Student: The target is a putative methyltransferase from Actinomycetes.

Target sequence: MGDNEDSGHDTAVRYDSSGWGEGASGWVENEALFDSVYTPVTKAIVDAADFGPSMRALDVGCGSGTLLAAGTAAGAEMVGVDIAPDMVDAARRRVPAATVLLGDAQTMNIGAQAPGAPFERVVSRFGVMFFDDPTAAFANIRGFAAPGSRLVFACWRGVEENPTFGGAGTDVITAELPDPPVPPAPGQPGPVAFADHDYLRKILKSAEWSDIKIEPFDTRFDHGVDGSDGVDERLTLIQATTTGRLAREQLTGRLSESEWADLLERARDGIREYLVDGSVKLPGAMWLVTATNRE

Starting minibinder: MKLEFKSEEEAYEYFKKAIKELFEEILESGRKPTREDIEKEIPDEEDYKLFRRFHPSIVVELYNEYEDEEKKKKLFNFYFNIKFGYF

A model of the two together, with the target as the first chain:
Amino acid sequence: MGDNEDSGHDTAVRYDSSGWGEGASGWVENEALFDSVYTPVTKAIVDAADFGPSMRALDVGCGSGTLLAAGTAAGAEMVGVDIAPDMVDAARRRVPAATVLLGDAQTMNIGAQAPGAPFERVVSRFGVMFFDDPTAAFANIRGFAAPGSRLVFACWRGVEENPTFGGAGTDVITAELPDPPVPPAPGQPGPVAFADHDYLRKILKSAEWSDIKIEPFDTRFDHGVDGSDGVDERLTLIQATTTGRLAREQLTGRLSESEWADLLERARDGIREYLVDGSVKLPGAMWLVTATNRE
Amino acid sequence: MKLEFKSEEEAYEYFKKAIKELFEEILESGRKPTREDIEKEIPDEEDYKLFRRFHPSIVVELYNEYEDEEKKKKLFNFYFNIKFGYF
């Protein structure tokens, strides 16, 4: 038993699919990987938002600032809100021109802390599925939206359409857990809260948003980075999620080092089933949602 | 056992006090919070729904009240574990 001098083994990229949890610093450290994988979603949101110079815009659940950077590059005056302190800190460093607030968009008086409301654009990339009272949250957000403003966000459809949440290697790891995680369920705070089209429409309507369009957005998440095949990148993302945390908690002391290595290699085999034209490409199924504040 | 609040402000302050005391107990003991910890403090389902509405705002307020960076980081982890049931 000797000390492991591999200084890189503890720098594994971490991604929490919920956008929360102890993995927020892992997300910040691996911002480029997450931006690369989610590029199609970011582009869809930015295209639909149609940011313009001097527009004031709100990014709900802004994370480390991907949409803040995009809006700023288009000349918009961006305000971001996130509940995770590490995300807020990262966003402030990445996009110093933006105003970034620590808070809960469900109840926060954003106008008191960023008095340039009302906002002409409200955007979110996977940042709106975690409210305990989503109707109240979207109503509060509408209170800071200008008349005629546009809401644009992306959210996940169900787990059965998104291997990210239980497949493509994740299933191999969860099969070894004595106490595996319960799959996320539609209608509960979490990544697939809005999987049901009619449930989401009812929330937005009850919060008095108008011209609601909830359209399927299907893509392939390419995990290849800088010519890689994406296998190690996908495994890094799995390890950064709840599944990775539970595996460390439940299997530490139960598996030898070689058994750990064997488990991870079996997970890689599961990931390799998604190789298409030289890199791992996972089906991604989301809603792209737009709405208007008519008042 | 339902808690009877005269106002939302009274409810907020009650929940803030309860959460602060629980968090500080968790810090001293080093144990993980459990769902039972919350259910003991807020056994009524309607009170629990009201608590869930206030919980994130309470945590942000407490975060801003503490000065120790390690305690602040642990407070966010405490919030996350309770919100998503990671016990």
């Amino acid at each position: 038993m000797g000390d492991n001098e591999d200084s890189g083994h503890d720098t594994a990229v971490r991604y929490d699919s919920s956008g929360w949890g102890e993995g927020a610093s892992g997300w910040v450290e691996n911002e480029a990987l997450f931006d690369s994988v989610y590029t199609p979603v970011t582009k869809a949101i930015v295209d639909a938002a149609d940011f313009g110079p001097s527009m004031r815009a709100l990014d709900v659940g802004c994370g480390s600032g991907t949409l803040l950077a995009a809006g700023t590059a288009a000349g918009a005056e961006m305000v971001g809100v996130d509940i995770a302190p590490d995300m807020v800190d990262a966003a402030r460093r990445r996009v110093p021109a933006a105003t970034v607030l620590l808070g809960d968009a469900q109840t926060m008086n954003i106008g008191a802390q960023a008095p340039g409301a009302p906002f002409e654009r409200v955007v979110s990339r996977f940042g709106v599925m975690f409210f305990d009272d989503p109707t109240a949250a979207f109503a509060n957000i509408r209170g800071f939206a200008a008349p005629g403003s546009r809401l644009v966000f992306a959210c996940w459809r169900g787990v059965e359409e998104n291997p990210t949440f239980g497949g493509a290697g994740t299933d191999v790891i969860t099969a070894e857990l004595p106490d595996p995680p319960v799959p996320p369920a539609p209608g509960q705070p979490g990544p697939v809260a809005f999987a049901d089209h009619d449930y989401l429409r009812k929330i937005l309507k009850s919060a008095e948003w108008s011209d609601i369009k909830i359209e399927p957005f299907d893509t392939r998440f390419d995990h290849g980075v800088d010519g890689s095949d994406g296998v190690d990148e996908r495994l890094t993302l799995i390890q950064a999620t709840t599944t990775g945390r539970l595996a460390r908690e439940q299997l530490t002391g139960r598996l030898s080092e070689s058994e750990w290595a064997d488990l991870l290699e079996r997970a890689r085999d599961g990931i390799r089933e998604y190789l298409v034209d030289g890199s791992v490409k996972l089906p991604g199924a989301m809603w792209l949602v737009t709405a208007t504040n008519r008042e | 056992m339902k808690l009877e609040f005269k106002s939302e402000e009274e409810a907020y302050e009650y929940f803030k006090k309860a959460i602060k005391e629980l968090f500080e107990e968790i810090l001293e003991s080093g144990r993980k919070p459990t769902r039972e910890d919350i259910e003991k403090e807020i056994p009524d389902e309607e009170d629990y729904k009201l608590f869930r509405r206030f919980h994130p705002s309470i945590v942000v307020e407490l975060y801003n009240e503490y000065e120790d960076e390690e305690k602040k980081k642990k407070l966010f982890n405490f919030y996350f574990n309770i919100k998503f049931g990671y016990f």

All structures and binding outcomes here are computed rather than measured.

The first mutant is Phe76Arg + Phe80Met. In the binder's fourth helix, Phe76 rests against target Trp20, Ile83 and Pro85, and Phe80 against Trp20. True or false: these changes weaken predicted binding.

Tutor: True, it becomes weaker, with no reliable pose. A charged arginine may suit that nonpolar patch poorly, though either change could be responsible.

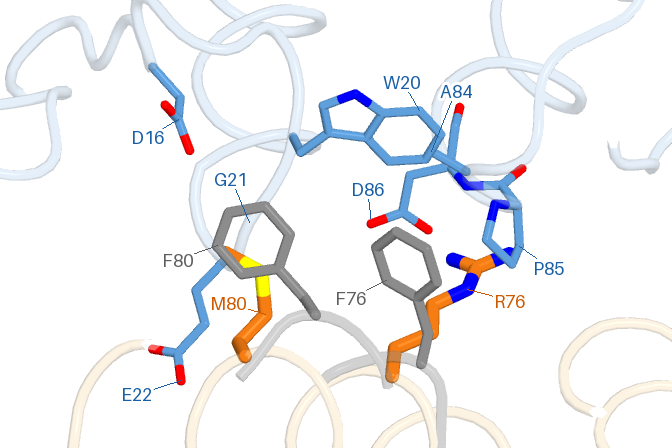
Phe76Arg + Phe80Met near target Trp20 and Pro85, with old side chains gray, new ones orange and target residues blue. These views use one predicted model apiece and draw its polar contacts as dashes; the text goes by what most predictions agree on, which may be fewer bonds.

Student: Binder Arg53 grazes target Asp104, Gln106, Thr107 and Asp133. Binder Lys83 touches target Phe130, hydrogen-bonds to its backbone and forms a salt bridge with Asp132. If the starting design acquires Arg53Gly + Lys83Glu, which way does binding move?

Tutor: Downward, the prediction says, and the placement is uncertain. Glutamate probably repels Asp132, while glycine may loosen the binder's third helix.

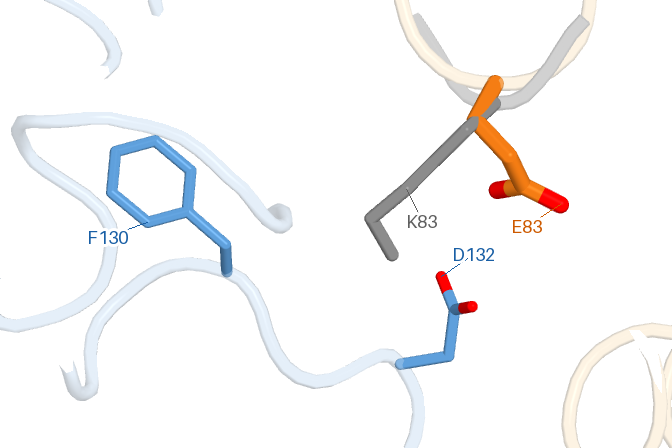
Lys83Glu beside target Phe130 and Asp132.

Student: Does Glu45Pro + Phe76Thr make the binder stick better? Glu45 has no lasting target contact, while Phe76 lies on that nonpolar patch.

Tutor: No, predicted binding worsens, and no clear pose emerges. Proline could disturb the third helix, and threonine may be too small and polar for the patch.

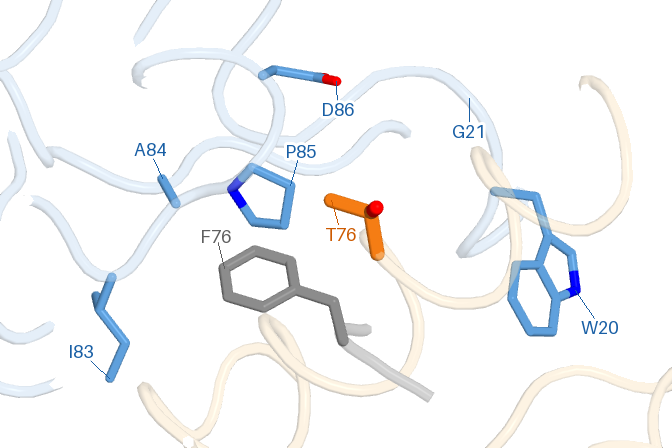
Phe76Thr near target Trp20, Ile83 and Pro85.

Student: Next is Glu13Lys + Phe80Tyr. Glu13, in the first helix, has no regular partner on the target, and Phe80 touches target Trp20. True or false: binding weakens.

Tutor: False, it is predicted to strengthen, making this the best design so far. The binder shifts, Tyr80 only brushes target Ile83 and Ala84, and Lys13 finds no partner. These contacts don't explain the gain.

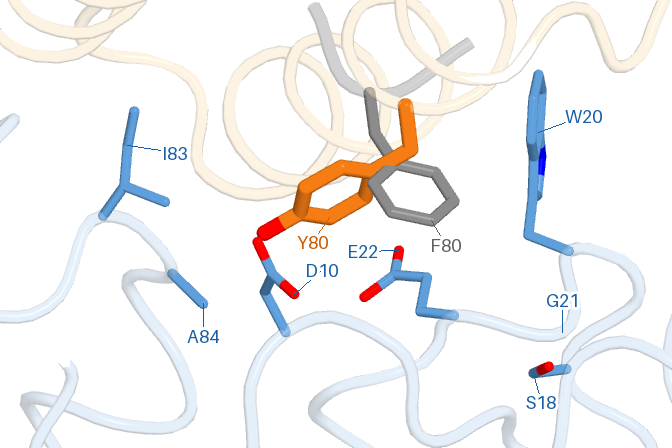
Phe80Tyr near target Trp20, Ile83 and Ala84.

Student: Suppose that design acquires Lys74Asp + Tyr79Phe in its fourth helix. Lys74 makes no consistent contact, and Tyr79 leans on target Ile83. Where does binding go?

Tutor: Sharply downward in the prediction, without a dependable pose. The tyrosine hydroxyl may matter, or added negative charge may be unwelcome on this acidic target.

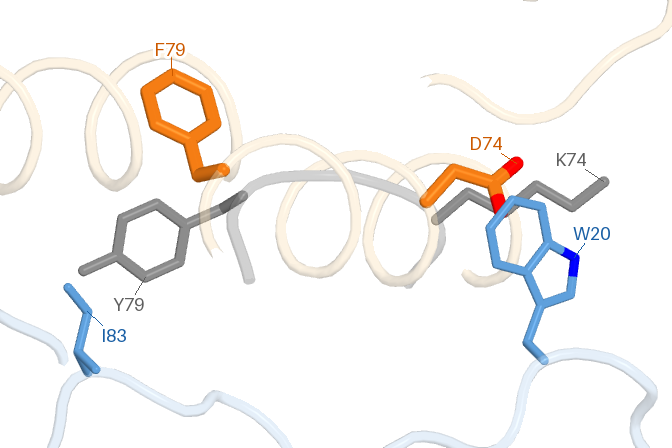
Lys74Asp + Tyr79Phe with target Trp20 and Ile83.

Student: Does Lys32Val + Tyr86Gln help? Both are binder loop positions. Lys32 has no stable contact in the current pose, and Tyr86 sits against target Thr242.

Tutor: No, computed binding is worse, and the pose is unresolved. Glutamine may be a poor substitute for the ring's broad surface, though valine could contribute.

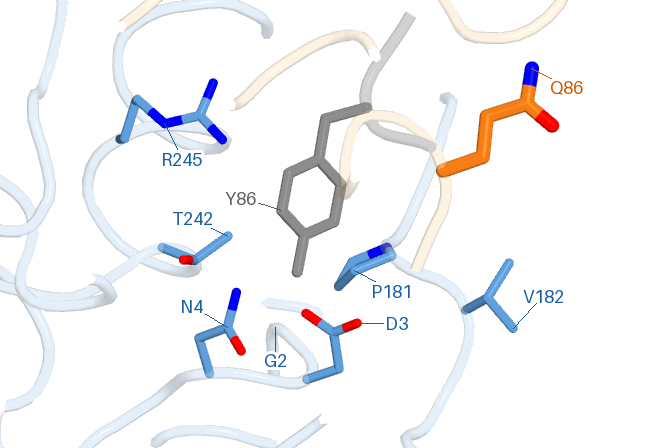
Tyr86Gln near target Pro181, Thr242 and Arg245.

Student: Lys73Glu + Tyr86Lys replaces the same tyrosine and a fourth-helix lysine with no lasting contact. True or false: binding weakens.

Tutor: True, and the predicted loss is large, with no trustworthy pose. Lys86 would remove the ring and bring positive charge near target Arg245, but the charge reversal at 73 may also cost something.

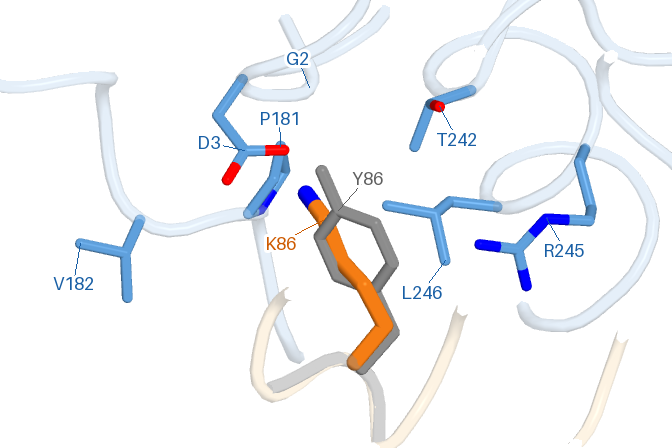
Tyr86Lys near target Thr242, Arg245 and Leu246.

Student: Binder Tyr63, in the third helix, lies against target Pro85 and Leu102, while binder Asn77 skims target Glu22. Which way would Tyr63Phe + Asn77Glu move binding?

Tutor: Far downward, as modelled, leaving the placement unclear. Glu77 might repel Glu22, or Tyr63 might need its hydroxyl.

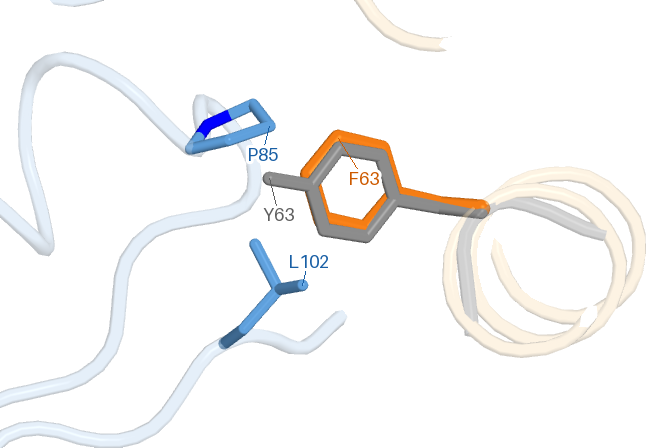
Tyr63Phe beside target Pro85 and Leu102.

Student: Does His55Leu + Phe76Thr improve things? His55, in the third helix, has no steady partner, and Phe76 now touches target Ile83 and Pro85.

Tutor: No, predicted binding is much worse, with no reliable pose. Both mutants carrying Thr76 lose ground, which suggests a longer nonpolar side chain belongs there, although neither isolates it.

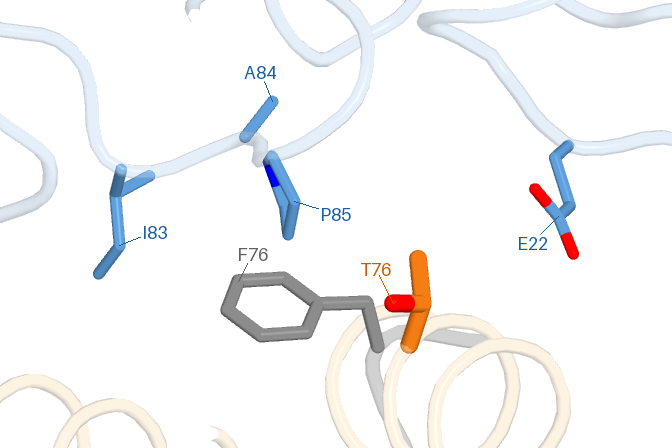
Phe76Thr near target Ile83, Ala84 and Pro85.

Student: Tyr80Glu comes alone, replacing the ring that brushes target Ile83 and Ala84. True or false: binding weakens.

Tutor: False, predicted binding strengthens, and the change is kept. The binder repositions, and Glu80 forms a salt bridge with target Arg245. Binder Asn81 gains a hydrogen bond to that arginine, and binder Tyr86 reaches target Pro181. These gains apparently outweigh two costs: binder Glu69 approaches the like-charged target Asp89, and binder Arg53 loses a backbone hydrogen bond to target Gln106.

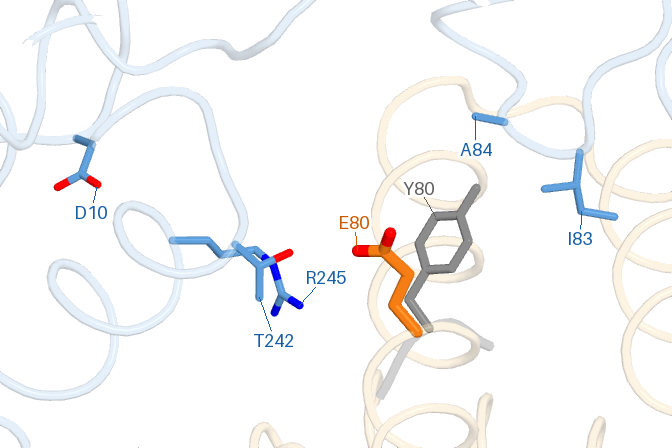
Tyr80Glu with target Ile83, Ala84, Thr242 and Arg245.

Student: What if the best design so far acquires Tyr12Lys + His55Phe? Neither old residue consistently touches the target.

Tutor: Binding is expected to rise, and both changes carry forward. The new residues make no lasting contact either, but binder Glu69 no longer crowds target Asp89. The benefit may be indirect, and neither change can be singled out.

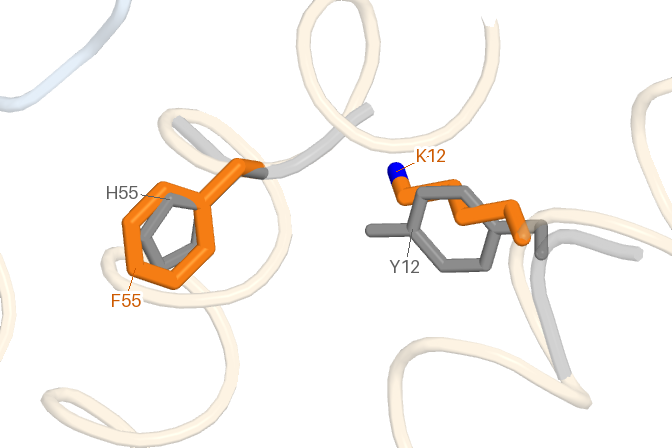
Tyr12Lys + His55Phe, with no target residue close enough to draw.

Student: Binder Phe76 now covers target Ile83, Ala84 and Pro85, and binder Asn77 just reaches target Arg245. Does Phe76Met + Asn77Leu make it stick better?

Tutor: Yes, modelled binding improves, so both stay. The pose adjusts, with Met76 on Pro85, Leu77 against Arg245, and binder Val60 gaining contact with Ile83. Flexible methionine may preserve the nonpolar fit while leucine lies along the arginine's hydrocarbon stem, though their contributions can't be separated.

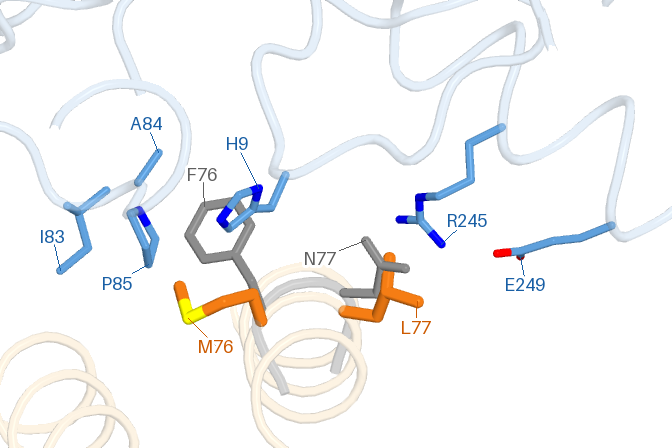
Phe76Met + Asn77Leu near target Ile83, Pro85 and Arg245.

Student: Binder Pro56, in the third helix, presses against target Asp104. True or false: Pro56Leu weakens binding.

Tutor: True, by a wide predicted margin, and no clear pose remains. Leucine may be too bulky beside Asp104, or proline may set a backbone shape this helix needs.

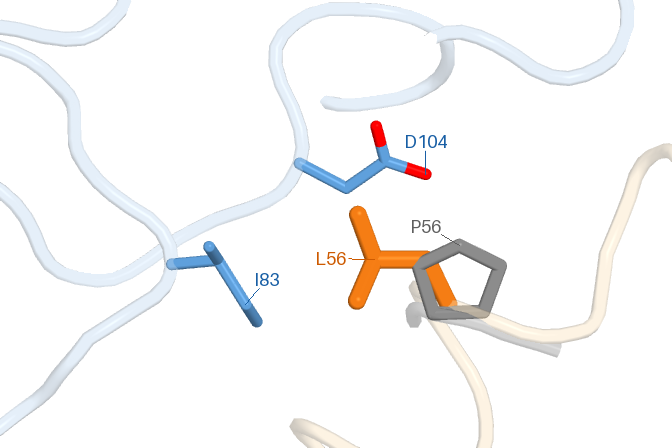
Pro56Leu beside target Ile83 and Asp104.

Student: Binder Arg53 again has its backbone hydrogen bond to target Gln106. Binder Glu80 hydrogen-bonds to target Thr242 and pairs with Arg245. Where would Arg53Ala + Glu80Leu take binding?

Tutor: Steeply downward in the prediction, with the pose uncertain. Leucine can make neither of glutamate's polar interactions, a likely cause, although losing arginine near the target's acidic loops may also hurt.

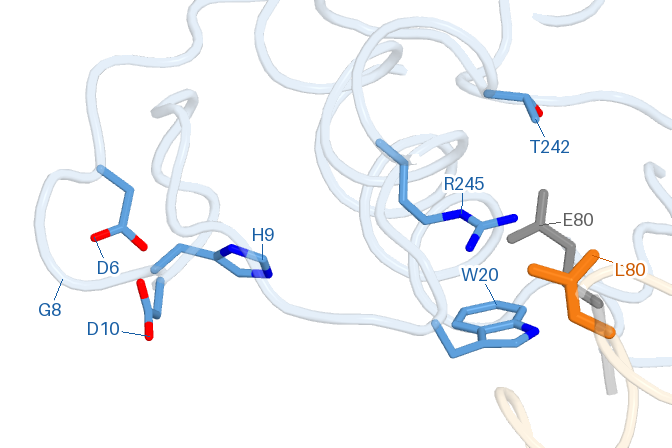
Glu80Leu near target Trp20, Thr242 and Arg245.

Student: Binder Arg52 lies against target Asp132 in a salt bridge, and binder Tyr86 nestles among target Pro181, Thr242 and Leu246. Does Arg52Lys + Tyr86Gln help?

Tutor: No, predicted binding worsens. Lys52 touches Asp132 without the salt bridge, and Gln86 only grazes target Val182. As the binder moves, its Leu77 leaves target Arg245 for Trp20, its Glu80 loses the bridge to Arg245, and its Lys32 comes unfavorably near that arginine. The ring may have helped anchor the earlier pose.

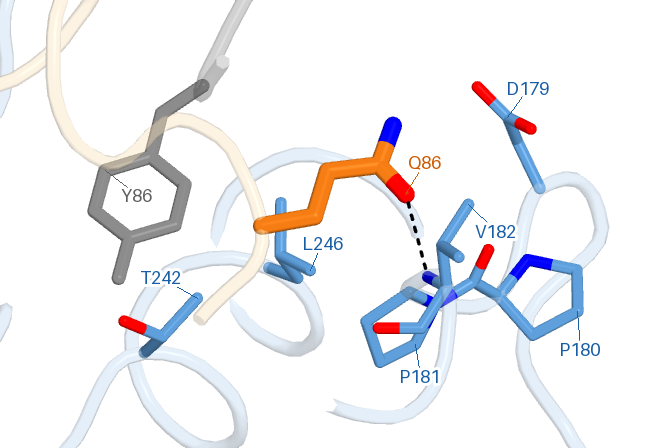
Tyr86Gln near target Pro181, Val182, Thr242 and Leu246.

Student: Glu80Tyr + Tyr86His replaces that same ring and the glutamate holding target Thr242 and Arg245. True or false: binding weakens.

Tutor: True, it is computed to weaken. In a shifted pose, binder Tyr80 and Leu77 settle on target Trp20, His86 hardly reaches Thr242, and binder Leu77 and Asn81 both release Arg245. Packing against Trp20 seems not to repay those losses.

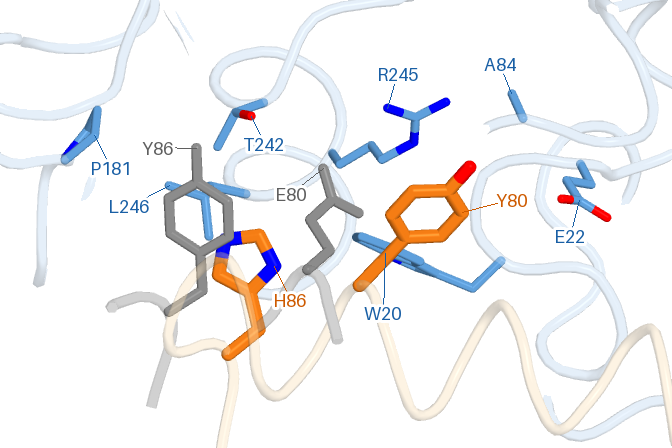
Glu80Tyr + Tyr86His with target Trp20, Thr242 and Arg245.

Student: Which design comes out best overall?

Tutor: The one carrying Tyr12Lys + Glu13Lys + His55Phe + Phe76Met + Asn77Leu + Phe80Glu. It is predicted to bind far better than the start, with a confidently modelled interface.

Final sequence: MKLEFKSEEEAKKYFKKAIKELFEEILESGRKPTREDIEKEIPDEEDYKLFRRFFPSIVVELYNEYEDEEKKKKLMLFYENIKFGYF

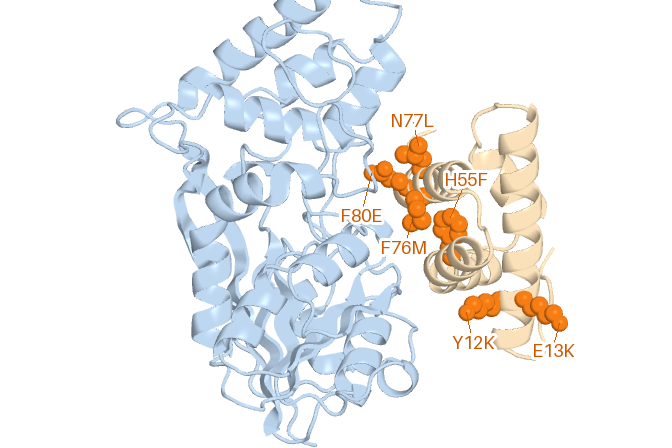
The whole final complex, with the target pale blue, the binder pale orange and side chains that differ from the start as orange spheres.

Student: What does this target want from a binder?

Tutor: The predictions favor surrounding target Arg245, using binder Glu80 for a salt bridge, Asn81 for a hydrogen bond and Leu77 for packing. Only Glu80 has its benefit shown by a single change. Nearby, they favor tyrosine at binder position 86, against target Pro181, Thr242 and Leu246.

On the target's nonpolar patch of Ile83, Pro85 and Leu102, they favor hydrophobic or aromatic side chains: binder Val60, Tyr63, Met76 and Tyr79. At target Asp132 they favor positive charge from binder Arg52 and Lys83, with binder Phe84 against target Phe130. Binder Pro56 fits against target Asp104, and binder Arg53 adds a backbone hydrogen bond to target Gln106.

The clearest thing to avoid is leucine at binder position 56. With less certainty, because the changes come in pairs, the predictions also disfavor threonine or arginine at 76, glutamate at 83, giving up Glu80, and replacing the tyrosines at 63, 79 or 86.